# Replacements in a nanobody against a phosphomannose isomerase-type domain

The target was the mannose-6-phosphate isomerase type II C-terminal domain-containing protein.

Target sequence: MLIPDAWRKTPKHRSPWGYYQILTDMPDHRIRRIVVYPGQSLSYQRHFHRSEHWYVIQGYAAVIKNGIGYALSQGKAIDLPVECWHRISNQGKENLVFIEIQTGDNFSDNDIERAEDDYGRV

Starting nanobody, numbered sequentially along the chain: QVQLVESGGGLVQAGGSLRLSCAASGSISGFYSMGWYRQAPGKQRELVAVINEAGDTSYADSVEGRSTISSDNAKNTVYLQLSSLKPEDTAVYYCNALKYVGPGSDRLKEYWGQGTQVTVSS

Modelled complex:
Amino acid sequence: MLIPDAWRKTPKHRSPWGYYQILTDMPDHRIRRIVVYPGQSLSYQRHFHRSEHWYVIQGYAAVIKNGIGYALSQGKAIDLPVECWHRISNQGKENLVFIEIQTGDNFSDNDIERAEDDYGRV
Amino acid sequence: QVQLVESGGGLVQAGGSLRLSCAASGSISGFYSMGWYRQAPGKQRELVAVINEAGDTSYADSVEGRSTISSDNAKNTVYLQLSSLKPEDTAVYYCNALKYVGPGSDRLKEYWGQGTQVTVSS
Repeated sequence: MLIPDAWRKTPKHRSPWGYYQILTDMPDHRIRRIVVYPGQSLSYQRHFHRSEHWYVIQGYAAVIKNGIGYALSQGKAIDLPVECWHRISNQGKENLVFIEIQTGDNFSDNDIERAEDDYGRV
Repeated sequence: QVQLVESGGGLVQAGGSLRLSCAASGSISGFYSMGWYRQAPGKQRELVAVINEAGDTSYADSVEGRSTISSDNAKNTVYLQLSSLKPEDTAVYYCNALKYVGPGSDRLKEYWGQGTQVTVSS
């Protein structure tokens, strides 16, 4: 597959679960392209100064939002308001790719609270 | 209402093997996914292995090549075989399941087991 040169040069921020690329970073919003490898899950977390909108480009996402699960496929989306506990995982065999739109006034990694013991148990 | 009961944890020497079992209180053929997470003291809970409704399996990099997840639908049980165990595999292992809330729904309910301790001595 041919990938445009601009996409190949966008820095990847890597983790064991996958990686993300920052597409836009402005005072009032940040947009990321996020790739989650098969069998991987991000932490169950919330933010106090931002909300997020996730739009699935490729693959299948299992999302836990305030303890409620959602199965999202290509073209589906979910809103994650401020202080909403959320987690995304890839239970499939191909990469999960989604666009994340952050809005608010603080997009730093310091605006993250992670659950340590109770991954959304009800 | 689904209950998940783990068994098979324990103390094992490095290089050894264990098989973890997770028995569900109902049929597992209708689940979105079942799998295993683990959490070592002071660390985030991480996905270890998952099997989805299509039978696809996926593994965290840290256990790929040394683990196998499988299901036995007749016994409503999912297994995780771990081999070549290392002290770094010491953790509480949790069974996880995502189940559709009803026919045709994209809503999921998440279930967790109580956890089973795996301790790998050097």

Every structure and every binding effect described here was computed; none was measured in a laboratory.

## Asn52 to Gln with Leu108 to Phe

The first variant joined two replacements, Asn52 to Gln in CDR2 and Leu108 to Phe in CDR3. It far underperformed the starting design in silico, so the start remained the running best. Asn52 had hydrogen-bonded to the backbone of target Gln91. Leu108 had lain against target Gly69, Tyr70 and Ala71, its backbone paired with that of Gly69. Neither new residue could be placed with confidence. Phe is larger than Leu, and perhaps too bulky for this spot, though the pair leaves the blame shared.

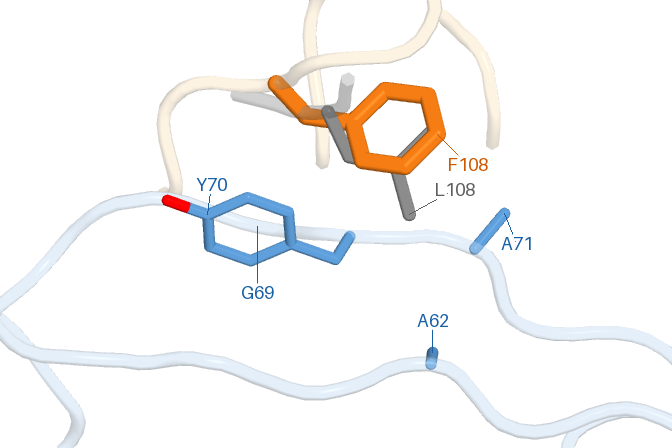
Close-up of Leu108 to Phe near target Ala62, Gly69, Tyr70 and Ala71, with the old side chain gray, the new one orange and the target blue. Here and below, any dashes link polar atoms that lie close in one sampled model; the text goes by what most predictions agree on, which may be fewer bonds.

## Asp56 to Asn with Ser58 to Arg

Both replacements in this variant fell in CDR2: Asp56 to Asn and Ser58 to Arg. The calculation strongly disfavored it, and the running best was unchanged. Asp56 had rested against target Lys93, while Ser58 touched Pro38 and hydrogen-bonded to the backbone of Gly92. The model gave no trustworthy position for either new residue. A likely reason is that Arg brought bulk and positive charge to a small site close to a target lysine.

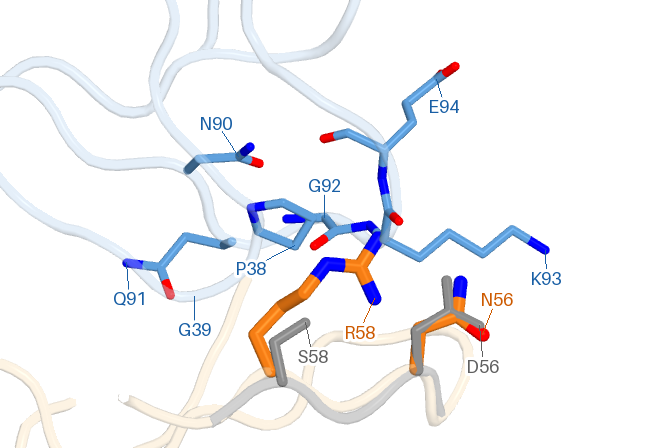
Close-up of Ser58 to Arg and Asp56 to Asn, laid onto the earlier design's pose, near target Pro38, Gln91, Gly92 and Lys93.

## Asp106 to Asn with Leu108 to Lys

Next, two CDR3 positions changed together, Asp106 to Asn and Leu108 to Lys. This was a far poorer predicted binder than the running best, which stayed in place. Asp106 had paired backbone to backbone with target Ala71, and Leu108 had made its contacts with Gly69, Tyr70 and Ala71. Confidence in both was lost. Lys probably suited position 108 badly, since it put a charge where a greasy side chain had met Ala71, but Asn106 may also have contributed.

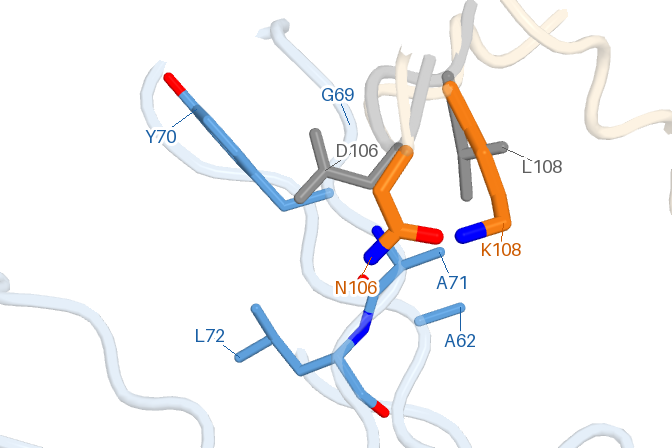
Close-up of Leu108 to Lys and Asp106 to Asn, laid onto the earlier design's pose, near target Ala62, Gly69, Tyr70 and Ala71.

## Tyr32 to Asp with Leu108 to Gly

Here Tyr32 in CDR1 became Asp and Leu108 in CDR3 became Gly. In silico the variant fell far short of the running best, and neither replacement was kept. Tyr32 had covered target Ala62, Ala71 and Gln91, with Leu108 nearby on Gly69, Tyr70 and Ala71. No reliable arrangement emerged for the new pair. Presumably the loss of two sizeable side chains, one of them exchanged for a charge beside alanines, left this surface poorly covered.

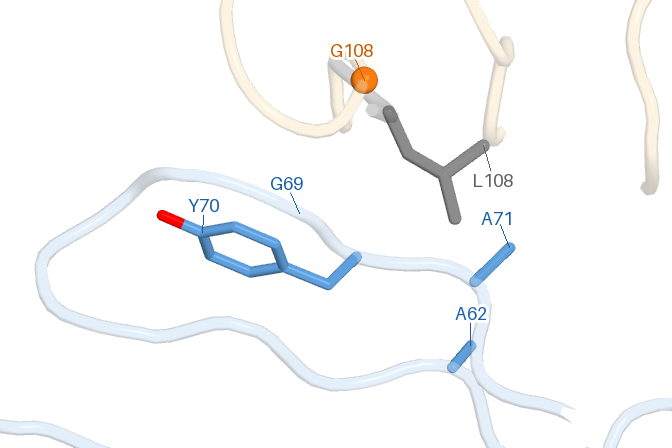
Close-up of Leu108 to Gly, laid onto the earlier design's pose, near target Ala62, Gly69, Tyr70 and Ala71.

## Ala54 to Arg with Gly102 to Ser

This variant carried Ala54 to Arg in CDR2 and Gly102 to Ser in CDR3. It outperformed the starting design in silico and became the running best, with both replacements carried forward. Ala54 had made no steady contact; Arg54 lay against target Tyr60. Position 102 had no steady contact before or after. Elsewhere, Tyr32 gained contacts with Tyr60 and Ala61 and a hydrogen bond to the backbone of Ala61, while Ser33 lost its contact with Gln91. The longer Arg side chain plausibly helped by reaching Tyr60, although the two replacements were not tested apart.

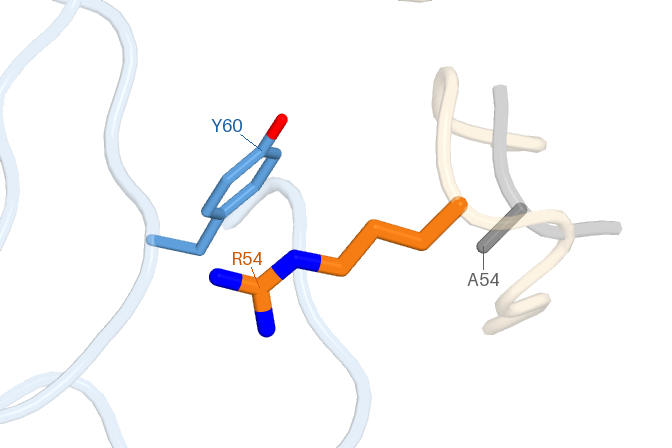
Close-up of Ala54 to Arg near target Tyr60.

## Tyr32 to Phe with Glu53 to Ser

Two neighboring loops changed in this variant: Tyr32 to Phe in CDR1 and Glu53 to Ser in CDR2. It was a poorer predicted binder, so the running best kept Tyr32 and Glu53. Phe32 still touched target Ala61, Ala71 and Gln91, but it lost Tyr60, Ala62 and the hydrogen bond to the backbone of Ala61. Glu53 had hydrogen-bonded to Tyr60, and Ser53 made no steady contact. Both replacements removed polar contacts, and either could account for the drop.

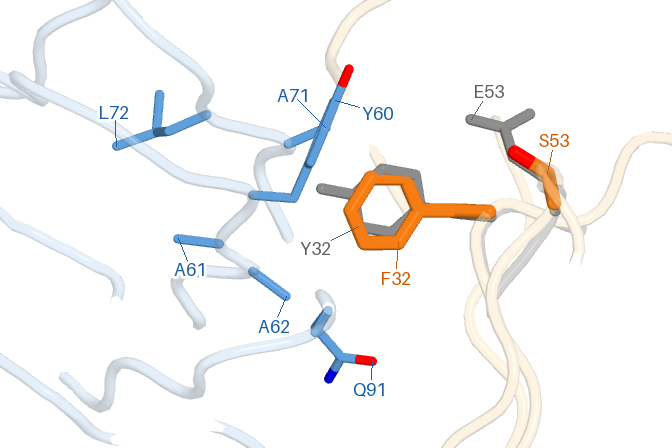
Close-up of Tyr32 to Phe and Glu53 to Ser near target Tyr60, Ala61, Ala62, Ala71 and Gln91.

## Tyr32 to Phe with Leu98 to Phe

Tyr32 to Phe appeared again, this time alongside Leu98 to Phe in CDR3. The calculation favored this variant over the running best, and both replacements were carried forward. Phe32 gave up the hydrogen bond to the backbone of Ala61 but kept contact with target Tyr60, Ala61, Ala62, Ala71 and Gln91. Leu98 had only grazed Ala62, Ile64 and Gln91; Phe98 sat firmly against all three. Ser33 regained Gln91 and Leu108 added Ala62, while Leu47 lost Gln40 and Ser58 lost its bond to the backbone of Gly92. The larger, aromatic Phe98 may have filled this nonpolar patch better, though its share was not isolated.

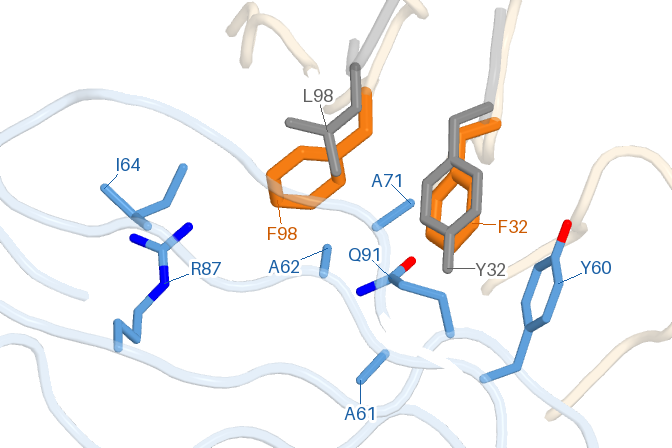
Close-up of Tyr32 to Phe and Leu98 to Phe near target Tyr60, Ala61, Ala62, Ile64, Ala71 and Gln91.

## Val50 to Ser with Arg107 to Phe

The replacements here were Val50 to Ser in CDR2 and Arg107 to Phe in CDR3. The variant underperformed in silico, leaving the running best as it was. Val50 had touched target Gln91, and Ser50 held no steady contact. Arg107 had lain along Ile68 and Tyr70, whereas Phe107 kept only Tyr70. The smaller Ser probably reached less of the target, but the contact lost at position 107 could matter equally.

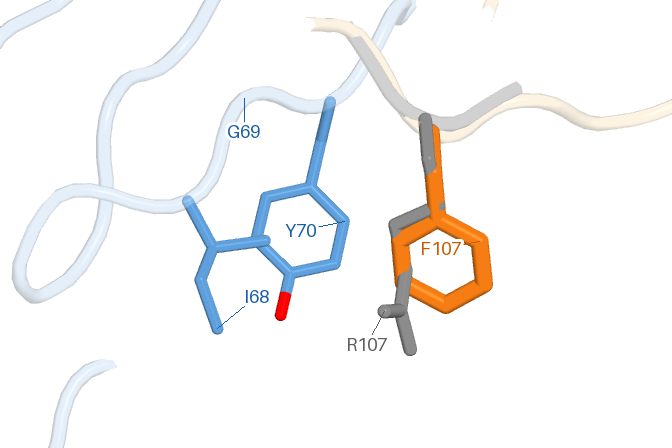
Close-up of Arg107 to Phe near target Ile68, Gly69 and Tyr70.

## Ser33 to Gln with Asp106 to Phe

Ser33 in CDR1 became Gln, and Asp106 in CDR3 became Phe. This variant was strongly disfavored by the calculation and was not adopted. Ser33 had touched and hydrogen-bonded to target Gln91, while Asp106 had paired through its backbone with Ala71. Neither replacement settled into a dependable position. Both new side chains were much larger than the old ones, so crowding is a reasonable suspicion, not a demonstrated cause.

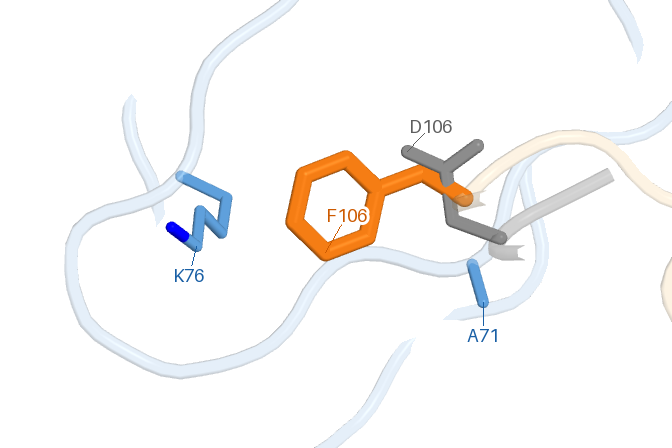
Close-up of Asp106 to Phe near target Ala71 and Lys76.

## Phe32 to Asn with Glu110 to Pro

In this variant Phe32 turned into Asn in CDR1 and Glu110 into Pro in CDR3. It was a far poorer predicted binder, and the running best held. Phe32 had covered target Tyr60, Ala61, Ala62, Ala71 and Gln91, and Glu110 had formed a salt bridge with Arg87. The new residues had no confident placement. Pro cannot supply the negative charge that met Arg87, and Asn is a smaller, polar stand-in for Phe; either change could have hurt.

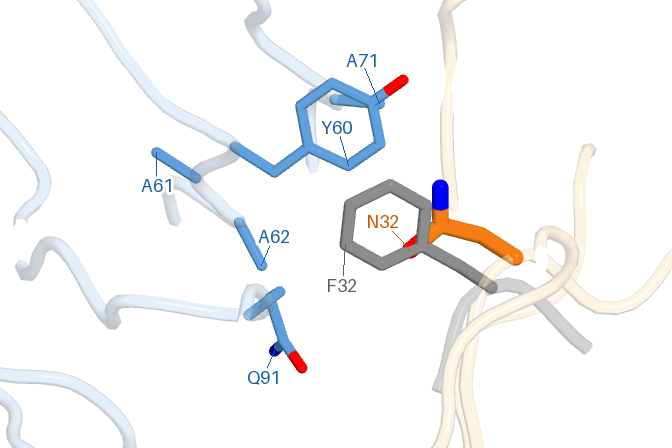
Close-up of Phe32 to Asn near target Tyr60, Ala61, Ala62, Ala71 and Gln91.

## Ser33 to Gly with Asn52 to Tyr

Ser33 to Gly in CDR1 was combined with Asn52 to Tyr in CDR2. The result far underperformed the running best in silico, and that design stood. Gly33 only grazed target Gln91. Tyr52 touched Gln91, Gly92 and Lys93 and hydrogen-bonded to the backbone of Gly92, but it gave up Asn52's contact with Tyr60 and its bond to the backbone of Gln91. Tyr37 gained a hydrogen bond to the backbone of Gly39, while Val50 lost Gln91, Glu53 lost its packing on Tyr60 and Ser58 lost Pro38. The bulkier Tyr may have disturbed its neighbors, yet these mixed contacts do not fully explain so large a drop.

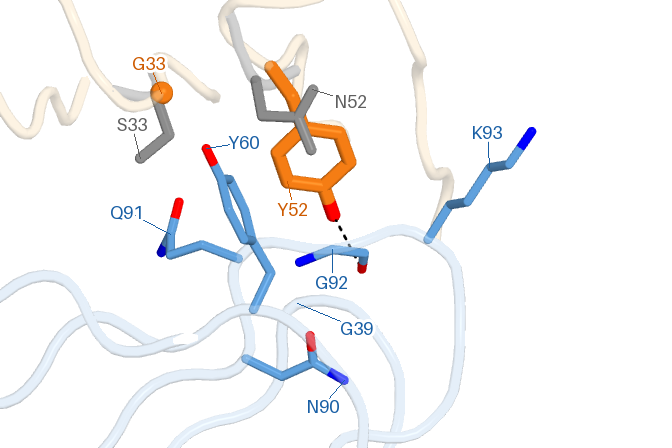
Close-up of Asn52 to Tyr and Ser33 to Gly near target Gly39, Tyr60, Gln91, Gly92 and Lys93.

## Phe32 to Glu with Asp56 to Gly

Phe32 to Glu in CDR1 came together with Asp56 to Gly in CDR2. The calculation disfavored this variant by a wide margin, and neither replacement was retained. Phe32 had spread over target Tyr60, Ala61, Ala62, Ala71 and Gln91, while Asp56 had touched Lys93 and formed a salt bridge with it. Neither new residue was confidently placed. A charged Glu was probably a poor substitute for Phe beside three alanines, with the lost salt bridge a possible second cost.

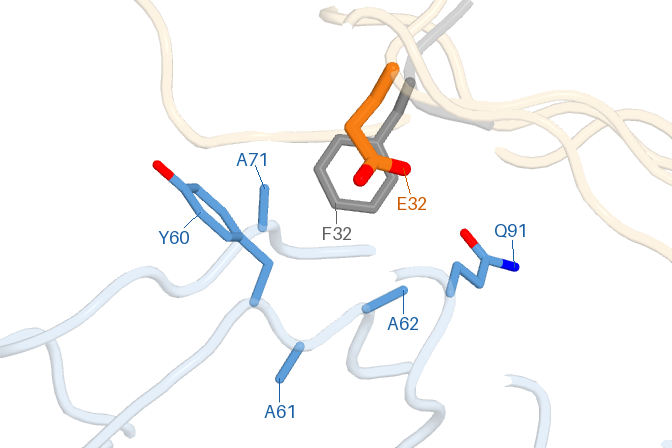
Close-up of Phe32 to Glu near target Tyr60, Ala61, Ala62, Ala71 and Gln91.

## Leu108 to Ile with Glu110 to Gln

This CDR3 variant paired Leu108 to Ile with Glu110 to Gln. It was a poorer predicted binder than the running best, which remained unchanged. Ile108 kept everything Leu108 had: contacts with target Ala62, Gly69, Tyr70 and Ala71, and the backbone pairing with Gly69. Gln110, by contrast, lost the salt bridge with Arg87 and found no steady contact. Tyr100 gained Ala71 and Val50 lost Gln91. Gln's lack of charge is the likelier reason, though the variant does not separate the two replacements.

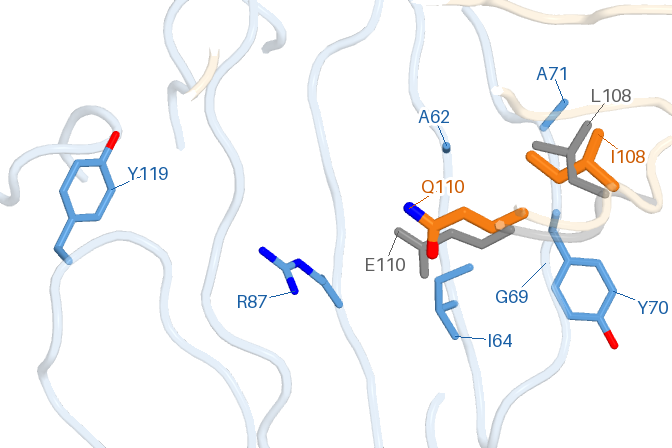
Close-up of Leu108 to Ile and Glu110 to Gln near target Ala62, Gly69, Tyr70, Ala71 and Arg87.

## Phe32 to Met with Asp56 to Gln

Phe32 became Met in CDR1, and Asp56 became Gln in CDR2. The calculation put this variant level with the running best, so the existing design was kept. Met32 still touched target Tyr60, Ala62, Ala71 and Gln91, missing only Ala61. Gln56 stayed against Lys93 without the salt bridge. Tyr100 gained a hydrogen bond to Tyr60, and Val50 lost Gln91. Met is also large and nonpolar, which may be why it could stand in for Phe.

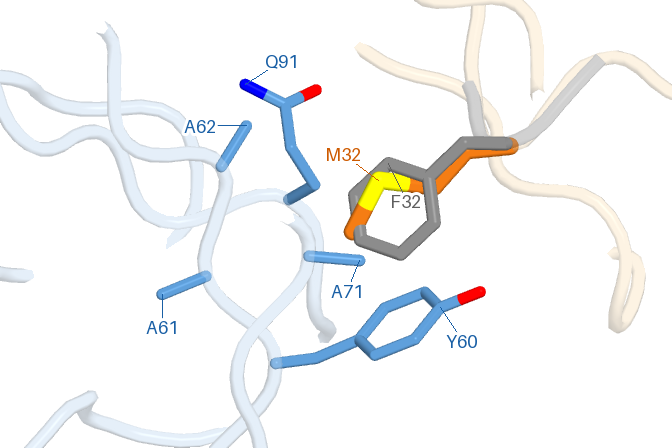
Close-up of Phe32 to Met near target Tyr60, Ala61, Ala62, Ala71 and Gln91.

## Phe98 to Tyr with Leu108 to Tyr

Two tyrosines entered CDR3 in this variant, at Phe98 and at Leu108. It far underperformed in silico, and the running best was untouched. Phe98 had lain against target Ala62, Ile64 and Gln91, and Leu108 against Ala62, Gly69, Tyr70 and Ala71. Confidence in both positions disappeared. Tyr is bulkier than Leu and adds a polar hydroxyl at either site, a plausible mismatch with nonpolar surroundings, but the pair does not show which site suffered more.

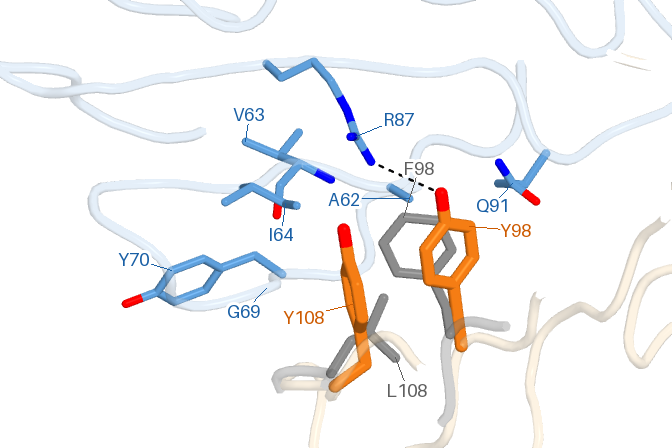
Close-up of Leu108 to Tyr and Phe98 to Tyr near target Ala62, Ile64, Gly69, Tyr70 and Gln91.

## Arg54 to Ser with Thr57 to Ile

Both replacements sat in CDR2: Arg54 to Ser and Thr57 to Ile. The calculation disfavored the variant, and Arg54 and Thr57 stayed in the running best. Ser54 lost the contact with target Tyr60, whereas position 57 brushed Lys93 just as lightly after the change as before. Val50 also lost Gln91. The shorter Ser probably could not reach Tyr60, which would agree with the earlier gain from Ala54 to Arg, itself part of a pair.

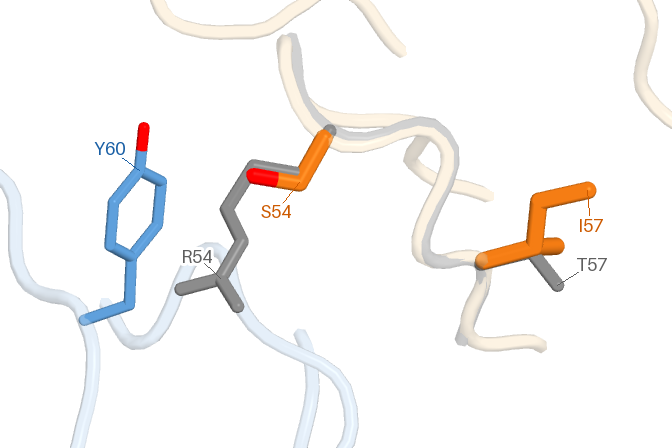
Close-up of Arg54 to Ser and Thr57 to Ile near target Tyr60.

## Asp106 to Ser with Glu110 to His

In CDR3, Asp106 to Ser was joined by Glu110 to His. This was a far poorer predicted binder, and the running best carried on unaltered. Ser106 preserved the backbone pairing with target Ala71. His110 lost the salt bridge and only skimmed Ile64 and Arg87. His cannot offer the negative charge that Glu held toward Arg87, so position 110 is the more likely source of the loss, though Ser106 is not cleared.

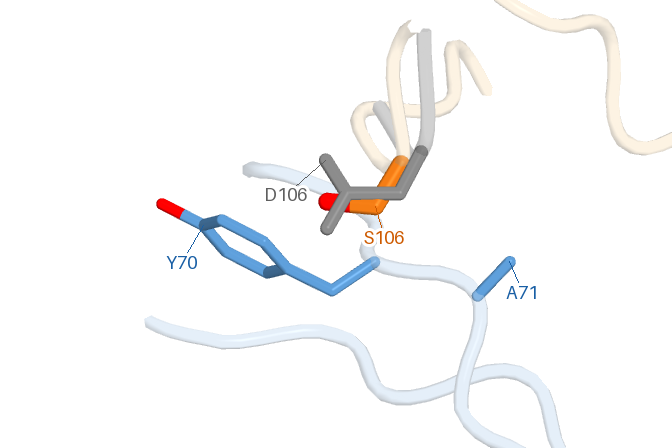
Close-up of Asp106 to Ser near target Tyr70 and Ala71.

## Ser33 to Gln with Glu110 to Ile

Ser33 to Gln in CDR1 accompanied Glu110 to Ile in CDR3. The variant fell far below the running best in silico and was set aside. Gln33 only skimmed target Ala62 and Gln91, losing Ser33's hydrogen bond to Gln91. Ile110 lay against Ile64 but gave up the salt bridge with Arg87. Gln44 gained Glu116, and Tyr100 gained Ala71 and a hydrogen bond to Tyr60; meanwhile Phe32 lost Gln91, Leu47 lost Gly39 and Ser58 lost Pro38. One nonpolar contact apparently did not repay the lost charge pairing, though Gln33 may share the blame.

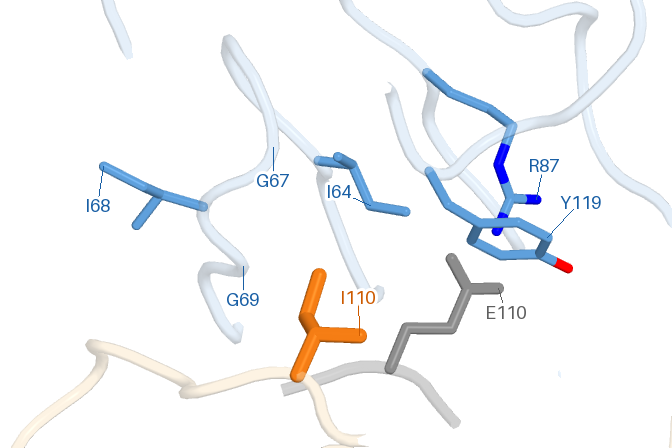
Close-up of Glu110 to Ile near target Ile64, Ile68, Gly69 and Arg87.

## The final design

The overall best was the variant that brought in Phe32 and Phe98 on top of Arg54 and Ser102. With those four replacements, it was a far better predicted binder than the start, and its modelled interface was confident.

Final nanobody sequence: QVQLVESGGGLVQAGGSLRLSCAASGSISGFFSMGWYRQAPGKQRELVAVINERGDTSYADSVEGRSTISSDNAKNTVYLQLSSLKPEDTAVYYCNAFKYVSPGSDRLKEYWGQGTQVTVSS

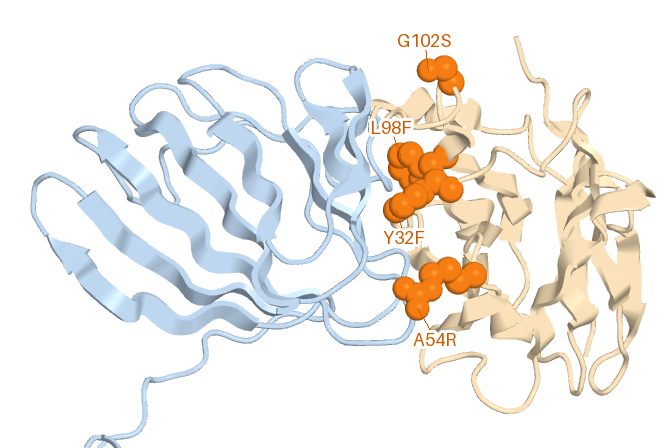
The whole final complex, with the target pale blue, the binder pale orange and the side chains that differ from the start shown as orange spheres.

## What this target wanted from a binder

The predictions favored a large nonpolar residue at binder position 32, over target Tyr60, Ala61, Ala62 and Ala71. Phe served well and Met held level, while Asp, Asn and Glu all appeared in heavily disfavored pairs. Phe at 98 suited the neighboring Ala62 and Ile64; Tyr there remained doubtful. At 108, Leu was the safest choice. Ile kept its contacts, but Phe, Tyr, Lys and Gly all coincided with large predicted losses.

Around this nonpolar center, charge mattered at the edges. Glu110 faced target Arg87, and none of Pro, Gln, His or Ile replaced it without a predicted loss, though always with a partner change. Arg54 was favored for reaching Tyr60. Asp56 paired with Lys93, but Gln was tolerated there alongside Met32, so that salt bridge looked helpful, not essential.

Small polar residues belonged at 33, 52 and 58, near target Gln91, Gly92 and Pro38; the larger replacements tried there all came in strongly disfavored pairs, as did Gly33. Asp106 was also best left alone, although its contacts do not explain why Ser fared badly. Above all, the predictions advised against charge at 32 or 108, bulk at the small CDR2 sites, and losing the negative charge opposite Arg87.